# Tuning an antibody against the Drosophila Sin1 CRIM domain

The starting design is an antibody Fv set against the CRIM domain of stress-activated map kinase-interacting protein 1 (Sin1) from Drosophila melanogaster. All structures and binding outcomes here are predictions, untested by experiment.

Target sequence: QSQLTEQLAKSPKQAQNRFIEFARFDGTSQVGMQTKRINVFLNMLPEPDRNYPLKICVVATAKIQEVIGFVCYRTSLQYPDVPLKSLQHYALYMTEDNDDMEDFPPLDNREPCSKFGFSQLTLAER

Starting design: VH: QVQLVQSGAEVKKPGASVKVSCKAFGYTFTSYLIHWVRQAPGQGLEWVGWIYPKNGEARYAQKFQGRVTMTRDTSISTAYMELSRLRSDDTAVYYCARFYPRGIEAFDSWGQGTMVTVSS VL: DIQMTQSPSSVSASVGDRVTIACQASQYIFDSLNWYQQRPGKAPQLLIYKASTLHSGVPSRFSGSGSGTDFTLTINSLQPEDFATYYCQQSLELLTTFGGGTKLEIK

Backbone model:
Amino acid sequence: QSQLTEQLAKSPKQAQNRFIEFARFDGTSQVGMQTKRINVFLNMLPEPDRNYPLKICVVATAKIQEVIGFVCYRTSLQYPDVPLKSLQHYALYMTEDNDDMEDFPPLDNREPCSKFGFSQLTLAER
Amino acid sequence: QVQLVQSGAEVKKPGASVKVSCKAFGYTFTSYLIHWVRQAPGQGLEWVGWIYPKNGEARYAQKFQGRVTMTRDTSISTAYMELSRLRSDDTAVYYCARFYPRGIEAFDSWGQGTMVTVSS
Amino acid sequence: DIQMTQSPSSVSASVGDRVTIACQASQYIFDSLNWYQQRPGKAPQLLIYKASTLHSGVPSRFSGSGSGTDFTLTINSLQPEDFATYYCQQSLELLTTFGGGTKLEIK
């Protein structure tokens, strides 16, 4: 039994299904639509999980706020015992190969993800 | 140079346990997952599980749940895999491998393998 | 679990031939597919990661392609040292899985 599994078993299960409305932004089976592939590091996860990206494909017209919702949805499926806050508590940040991601401003929630050329992001609390 | 050096071959009877070691050289042992992969004679590669040496967190393939335990000793940069209640079909070469995260996400270094033979 | 299906299970070929090996994932894995070479009696070695990127020191006659669910390893102008077994592996999840392997034998 791992320490992560025990810690997760004690956490409230508040993330399950509360993000289901964002599932519609999944781009993996979309035919004829522009999509964007993004690697998202989940800063709220304990190690080692936070060091490995959640890989997503979203419809290109999704706004950053909708991408955050979709990431929370996917996180709730893969890590069902991790307590997630409501989505306004999170932001997406550019990810670099170093520790200075938090030196960048968060992406503007109102913009479509297609506006940005990056493919690696970090989801973190504001 | 990154190197993983494993303990020597083992011969065991059914019902016994075996503990294989994997000593790491040339990198920060605590920063990388160590996976264990086995290969029965003439067969393909089968994933057993991983351990994160920094905190000891481990995950196992469902087939091995309840029979495998992965541990480590960070003071000597060594990972261990213990498999209990051995059966003849556990006869295999057991490899440790370092999982290189960000950018590669693959097993970039492998130990030389440890042959474990289970026979009555 | 993500199932990885490799084909063919074996292939006979001559030095100088072009060989293609296929790998199929049971679900979408993006480009999270790696290829390993295992020579007889040796540990596997990384050849290709992220579907198409050659690992350091791997000769350019090796190439990988594909994304999503269907992937291919190609060896152009086969050399004697290439007779080995090849495995694909999904690394989308840390609970990783391997294909069944493809044994490449000299004709």

Residues are numbered sequentially along each chain, and antibody residues are marked heavy or light.

The heavy chain wraps around target E47, P48 and D49. Heavy L33, W50, Y52 and E57 surround the proline, while heavy K54 and R59 form salt bridges with the flanking acids. The target's own Y52 lies against heavy L33, F99 and P101 and light L94. Light F30 covers the target strand from K55 to C57, and heavy E105 and light D31 pair with that lysine's charge.

## 1. Heavy F99L and light L94F

The first candidate swaps the side chains of heavy F99 in CDR-H3 and light L94 in CDR-L3, both of which rest against target Y52.

Computed binding goes down sharply, and the starting design remains the current lead. The antibody can no longer be placed reliably, so no contacts show which mutation is responsible.

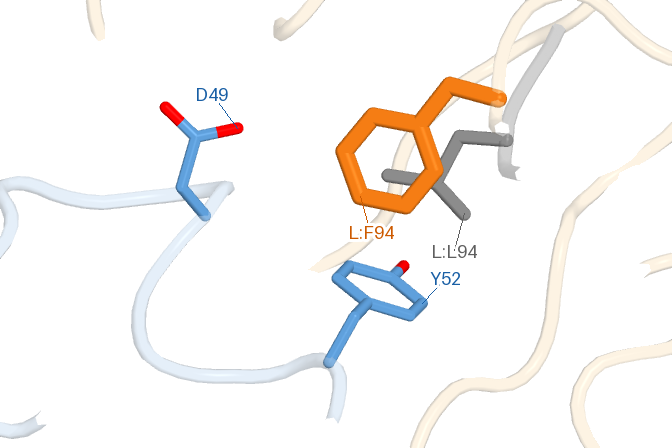
Light L94F near target D49 and Y52, with the old side chain in gray, the new one in orange and target residues in blue. In every panel, a dashed line is a polar contact in that particular model; a bond that most other predictions lack is treated as absent in the text.

## 2. Heavy A58T and heavy R102K

Heavy A58 in CDR-H2 has no lasting contact with the target. Heavy R102 in CDR-H3 leans on target F41 and forms a salt bridge with target D97.

The pair is expected to help and becomes the current lead. Heavy T58 still makes no consistent contact, and heavy K102 only grazes target D97. Giving up a salt bridge does not explain a gain, and neither mutation can be credited alone.

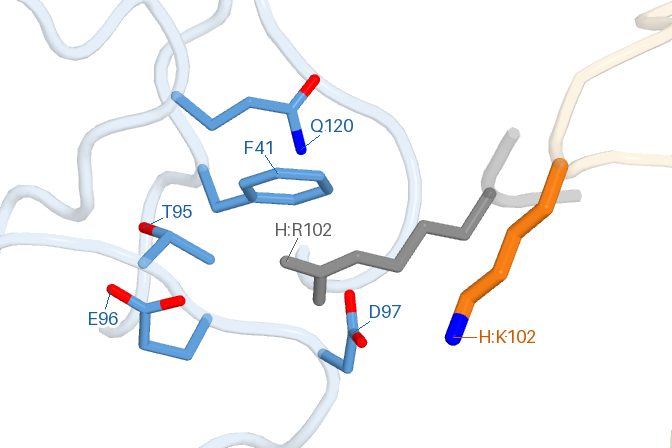
Heavy R102K with target F41, E96 and D97.

## 3. Heavy G103R and light E93Q

Heavy G103 in CDR-H3 has no hold on the target, while light E93 in CDR-L3 sits against target Q78.

This candidate is less likely to bind, by the model, and is dropped. Neither new side chain engages the target. Heavy K102 picks up target F41 and D99, but heavy R59 loses its salt bridge to target D49 and CDR-L1 loses packing against target T28 and R37. Replacing a flexible glycine or adding net positive charge may shift how the antibody sits.

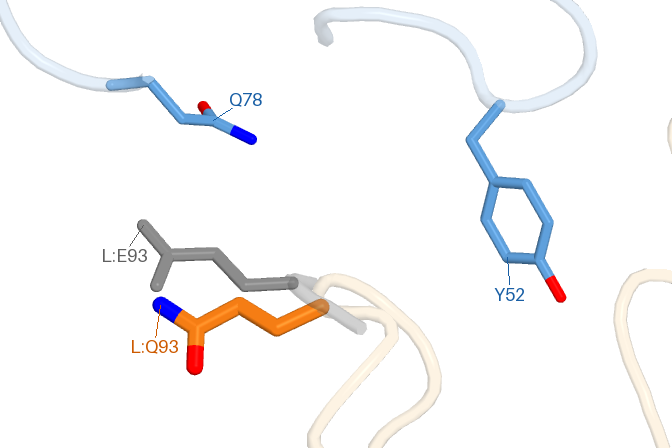
Light E93Q beside target Y52 and Q78.

## 4. Heavy F99L and light L92F

Heavy F99 presses its ring against target Y52, and light L92 in CDR-L3 lies along target K55.

The mutations are predicted to be tolerated but offer no advantage, so the current lead stays. Both new residues keep the old partners, and heavy K102 now touches target N51 and Y52. Heavy position 99 apparently can do without a ring, which points to light L94F as the likelier problem in candidate 1.

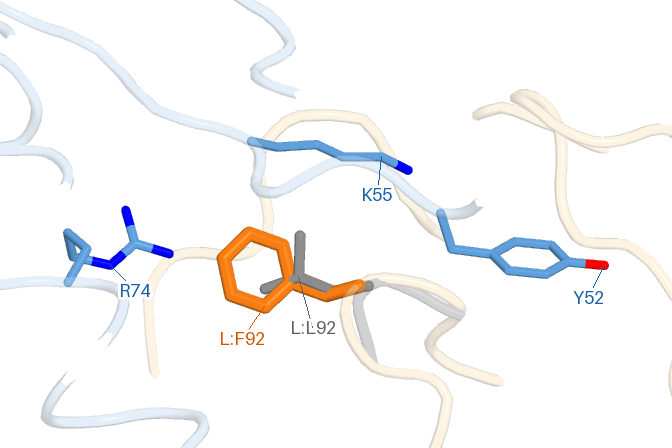
Light L92F with target Y52, K55 and R74.

## 5. Light H55Q

Light H55 lies in CDR-L2, away from the interface.

Computed binding hardly moves, and the mutation is not kept. The glutamine is also out of the target's reach, which probably explains the flat result. New contacts between heavy K102 and target N98 bring no evident benefit.

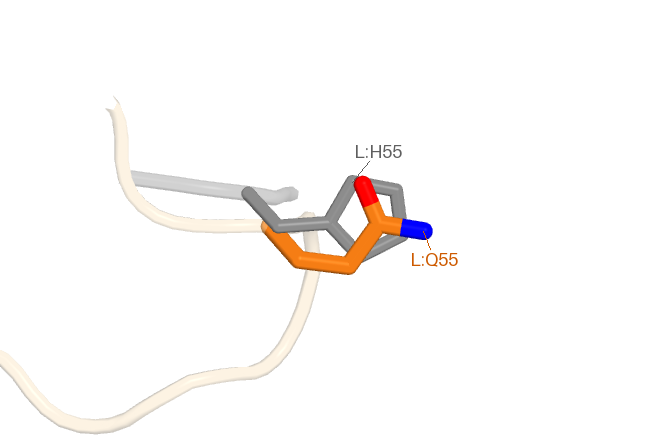
Light H55Q, with no target residue near enough to draw.

## 6. Light S32Y and light E93I

Light S32 in CDR-L1 hydrogen-bonds to target K55, and light E93 touches target Q78.

The result is a predicted loss, leaving the current lead in place. Light Y32 now packs against target K55 and hydrogen-bonds to target R37, while light Y28 loses its own bond to that arginine. Light I93 only brushes target Y52 and Q78. The bulky tyrosine may disturb a useful polar network, though the isoleucine could also contribute.

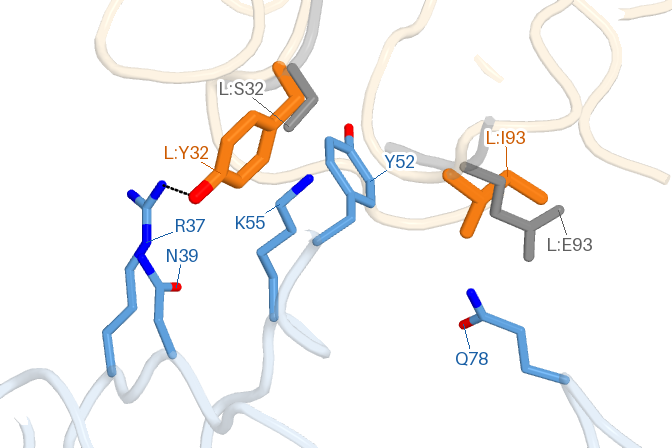
Light S32Y and E93I among target R37, Y52, K55 and Q78.

## 7. Heavy K54R and light E93Q

Heavy K54 in CDR-H2 forms a salt bridge with target E47. Light E93, next to target Q78, again trades its acid for an amide.

These mutations are expected to hurt, and neither is kept. Heavy R54 preserves the bridge, light Q93 contacts target Q3 as well as Q78, and heavy Q62 reaches target Q1 and E6. The added contacts do not account for the decline, although they involve a chain end that may be too mobile to offer much.

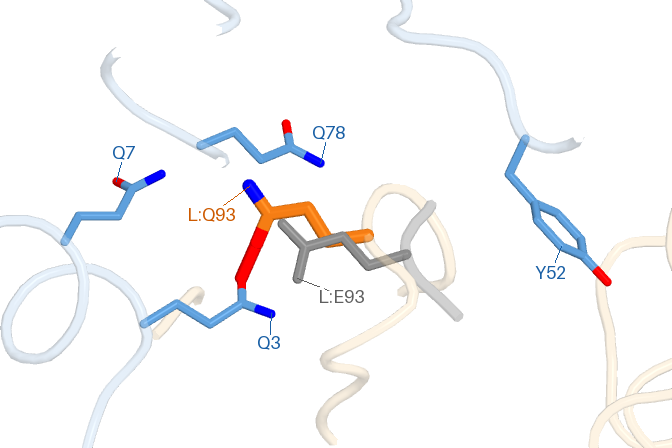
Light E93Q with target Q3, Q7, Y52 and Q78.

## 8. Light L94F

Light L94, which packs against target Y52, now changes to phenylalanine on its own.

The mutation is predicted to be severely damaging and is discarded. As in candidate 1, no dependable bound arrangement emerges, so this change is enough to produce such a loss. The space beside target Y52 probably fits a leucine but not a larger, rigid ring.

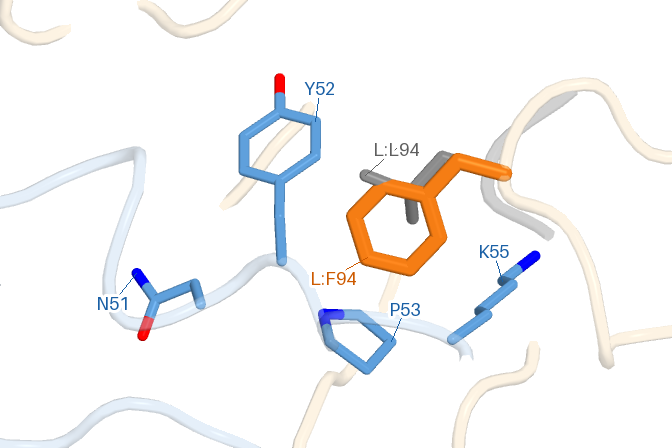
Light L94F near target N51, Y52, P53 and K55, with the old binder laid onto the new pose.

## 9. Heavy K54Y and light E93Q

Heavy K54 supplies the positive charge opposite target E47, and light E93 rests on target Q78. Both become neutral here.

By the model, this candidate is far less likely to bind, and the current lead stands. Its placement is too uncertain to read contacts from. Candidate 7 differs only in having arginine at heavy position 54 and suffers less, suggesting that a flexible, positive side chain matters there.

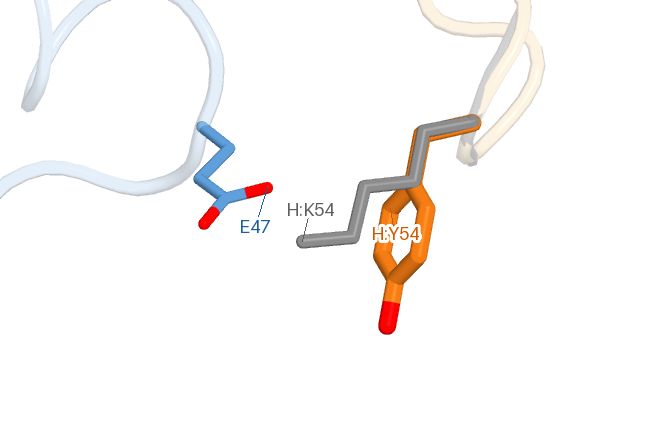
Heavy K54Y next to target E47.

## 10. Heavy F99W and light S91M

Both positions meet target Y52: heavy F99 through packing, and light S91 in CDR-L3 through a backbone hydrogen bond.

A large predicted loss follows, and the pair is set aside. The model finds no convincing way to seat the antibody. Two enlarged side chains may overcrowd the site around the tyrosine, but their effects cannot be separated.

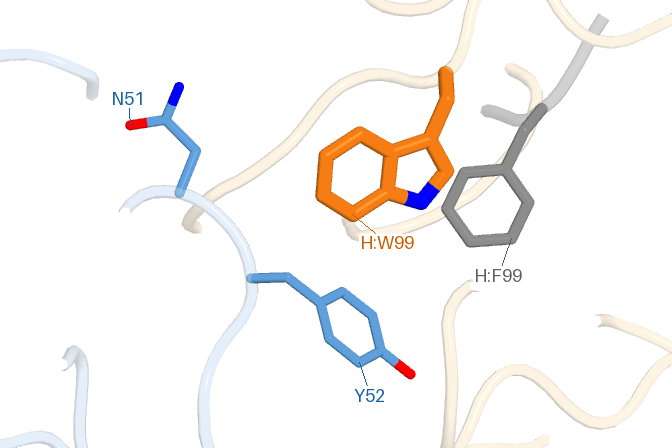
Heavy F99W beside target N51 and Y52.

## 11. Light E93L

Light E93, in contact with target Q78, becomes a hydrophobic leucine.

Computed binding stays about level, so the current lead keeps its glutamate. The leucine still lies against target Q78, and light Q27 gains a hydrogen bond to target K13. The negative charge at light position 93 therefore seems dispensable.

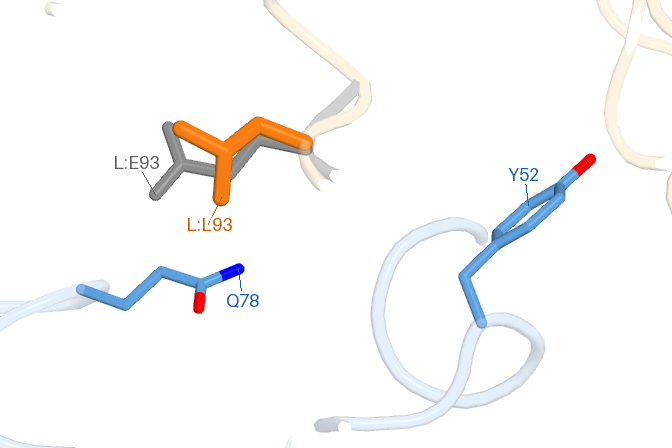
Light E93L near target Y52 and Q78.

## 12. Light L92Y and light E93T

These CDR-L3 neighbors face different partners: light L92 touches target K55, and light E93 touches target Q78.

Together the mutations are predicted to be advantageous, and both enter the current lead. Light Y92 keeps the packing against target K55 and adds hydrogen bonds to that residue's backbone and to target R74. Light T93 only skims target Y52 and Q78. The phenylalanine in candidate 4 offered packing alone, so the tyrosine hydroxyl is a plausible source of the gain, though no candidate isolates it.

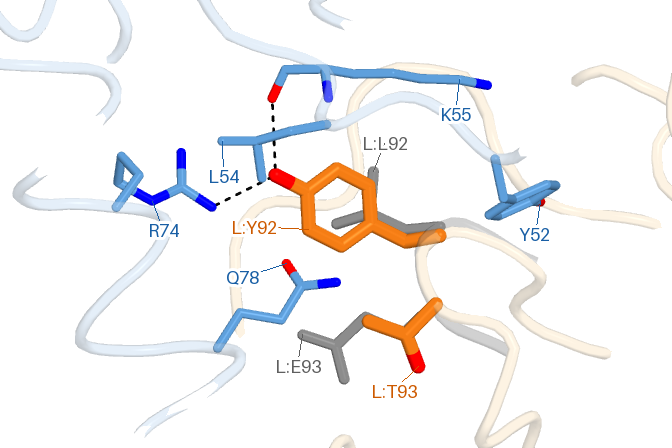
Light L92Y and E93T with target Y52, K55, R74 and Q78.

## 13. Light T93N

The newly installed light T93 makes only glancing contact with target Y52 and Q78.

With asparagine, computed binding goes down, so threonine stays. Light N93 sits more firmly against target Q78, and heavy L33 and P101 gain contact with target Y52 as heavy E105 loses it. However, the hydrogen bonds from light S91 to target Y52 and from light Y92 to target R74 disappear. This position may matter mainly for how it arranges its loop neighbors.

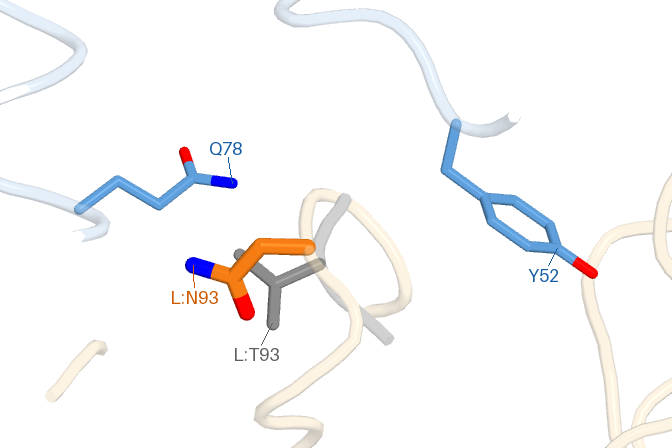
Light T93N beside target Y52 and Q78.

## 14. Heavy P101S

Heavy P101 in CDR-H3 touches target Y52 in the starting design but has no persistent contact in the current lead.

Serine brings a predicted gain and is kept. It makes no regular target contact either, so the contacts leave the result unexplained. Removing proline's backbone constraint might let the loop settle more comfortably.

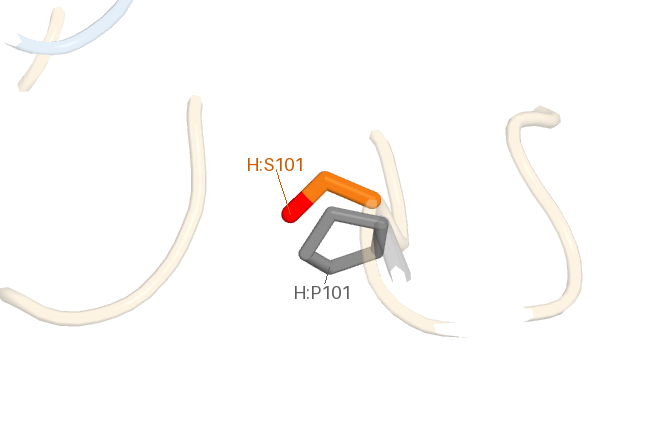
Heavy P101S, with no target residue close enough to show.

## The final design and what this target wants

Candidate 14 is the best overall, carrying heavy A58T, P101S and R102K with light L92Y and E93T. By the model, it is far more likely to bind than the starting design, and its interface is predicted with confidence.

Final design: VH: QVQLVQSGAEVKKPGASVKVSCKAFGYTFTSYLIHWVRQAPGQGLEWVGWIYPKNGETRYAQKFQGRVTMTRDTSISTAYMELSRLRSDDTAVYYCARFYSKGIEAFDSWGQGTMVTVSS VL: DIQMTQSPSSVSASVGDRVTIACQASQYIFDSLNWYQQRPGKAPQLLIYKASTLHSGVPSRFSGSGSGTDFTLTINSLQPEDFATYYCQQSYTLLTTFGGGTKLEIK

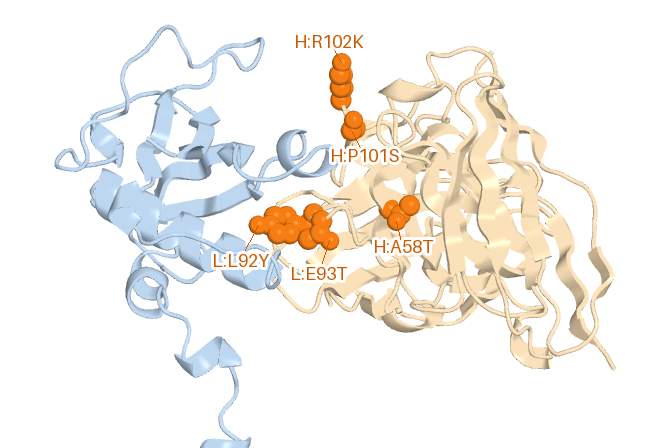
The final complex, with the target in pale blue, the binder in pale orange and side chains that differ from the start as orange spheres.

The predictions favor enclosing target P48 with heavy L33, W50, Y52 and E57, and meeting target E47 and D49 with positive side chains at heavy positions 54 and 59. Target Y52 suits hydrophobic neighbors of limited size: leucine at light 94 and phenylalanine, or possibly leucine, at heavy 99, alongside the backbone bond from light S91.

Around target K55, they favor an acid at heavy 105, a small hydrogen-bonding residue at light 32 and aromatic rings at light 30 and 92. Tyrosines at light 28 and 92 add bonds to target R37 and R74, and threonine is preferred to asparagine at light 93. Heavy T58, S101 and K102 belong to the favored design without holding the target directly.

The clearest thing to avoid, by these predictions, is phenylalanine at light 94. Tyrosine at heavy 54 also looks costly. Extra bulk at heavy 99, light 91 or light 32, and glutamine at light 93, deserve caution, though each appears only alongside another mutation.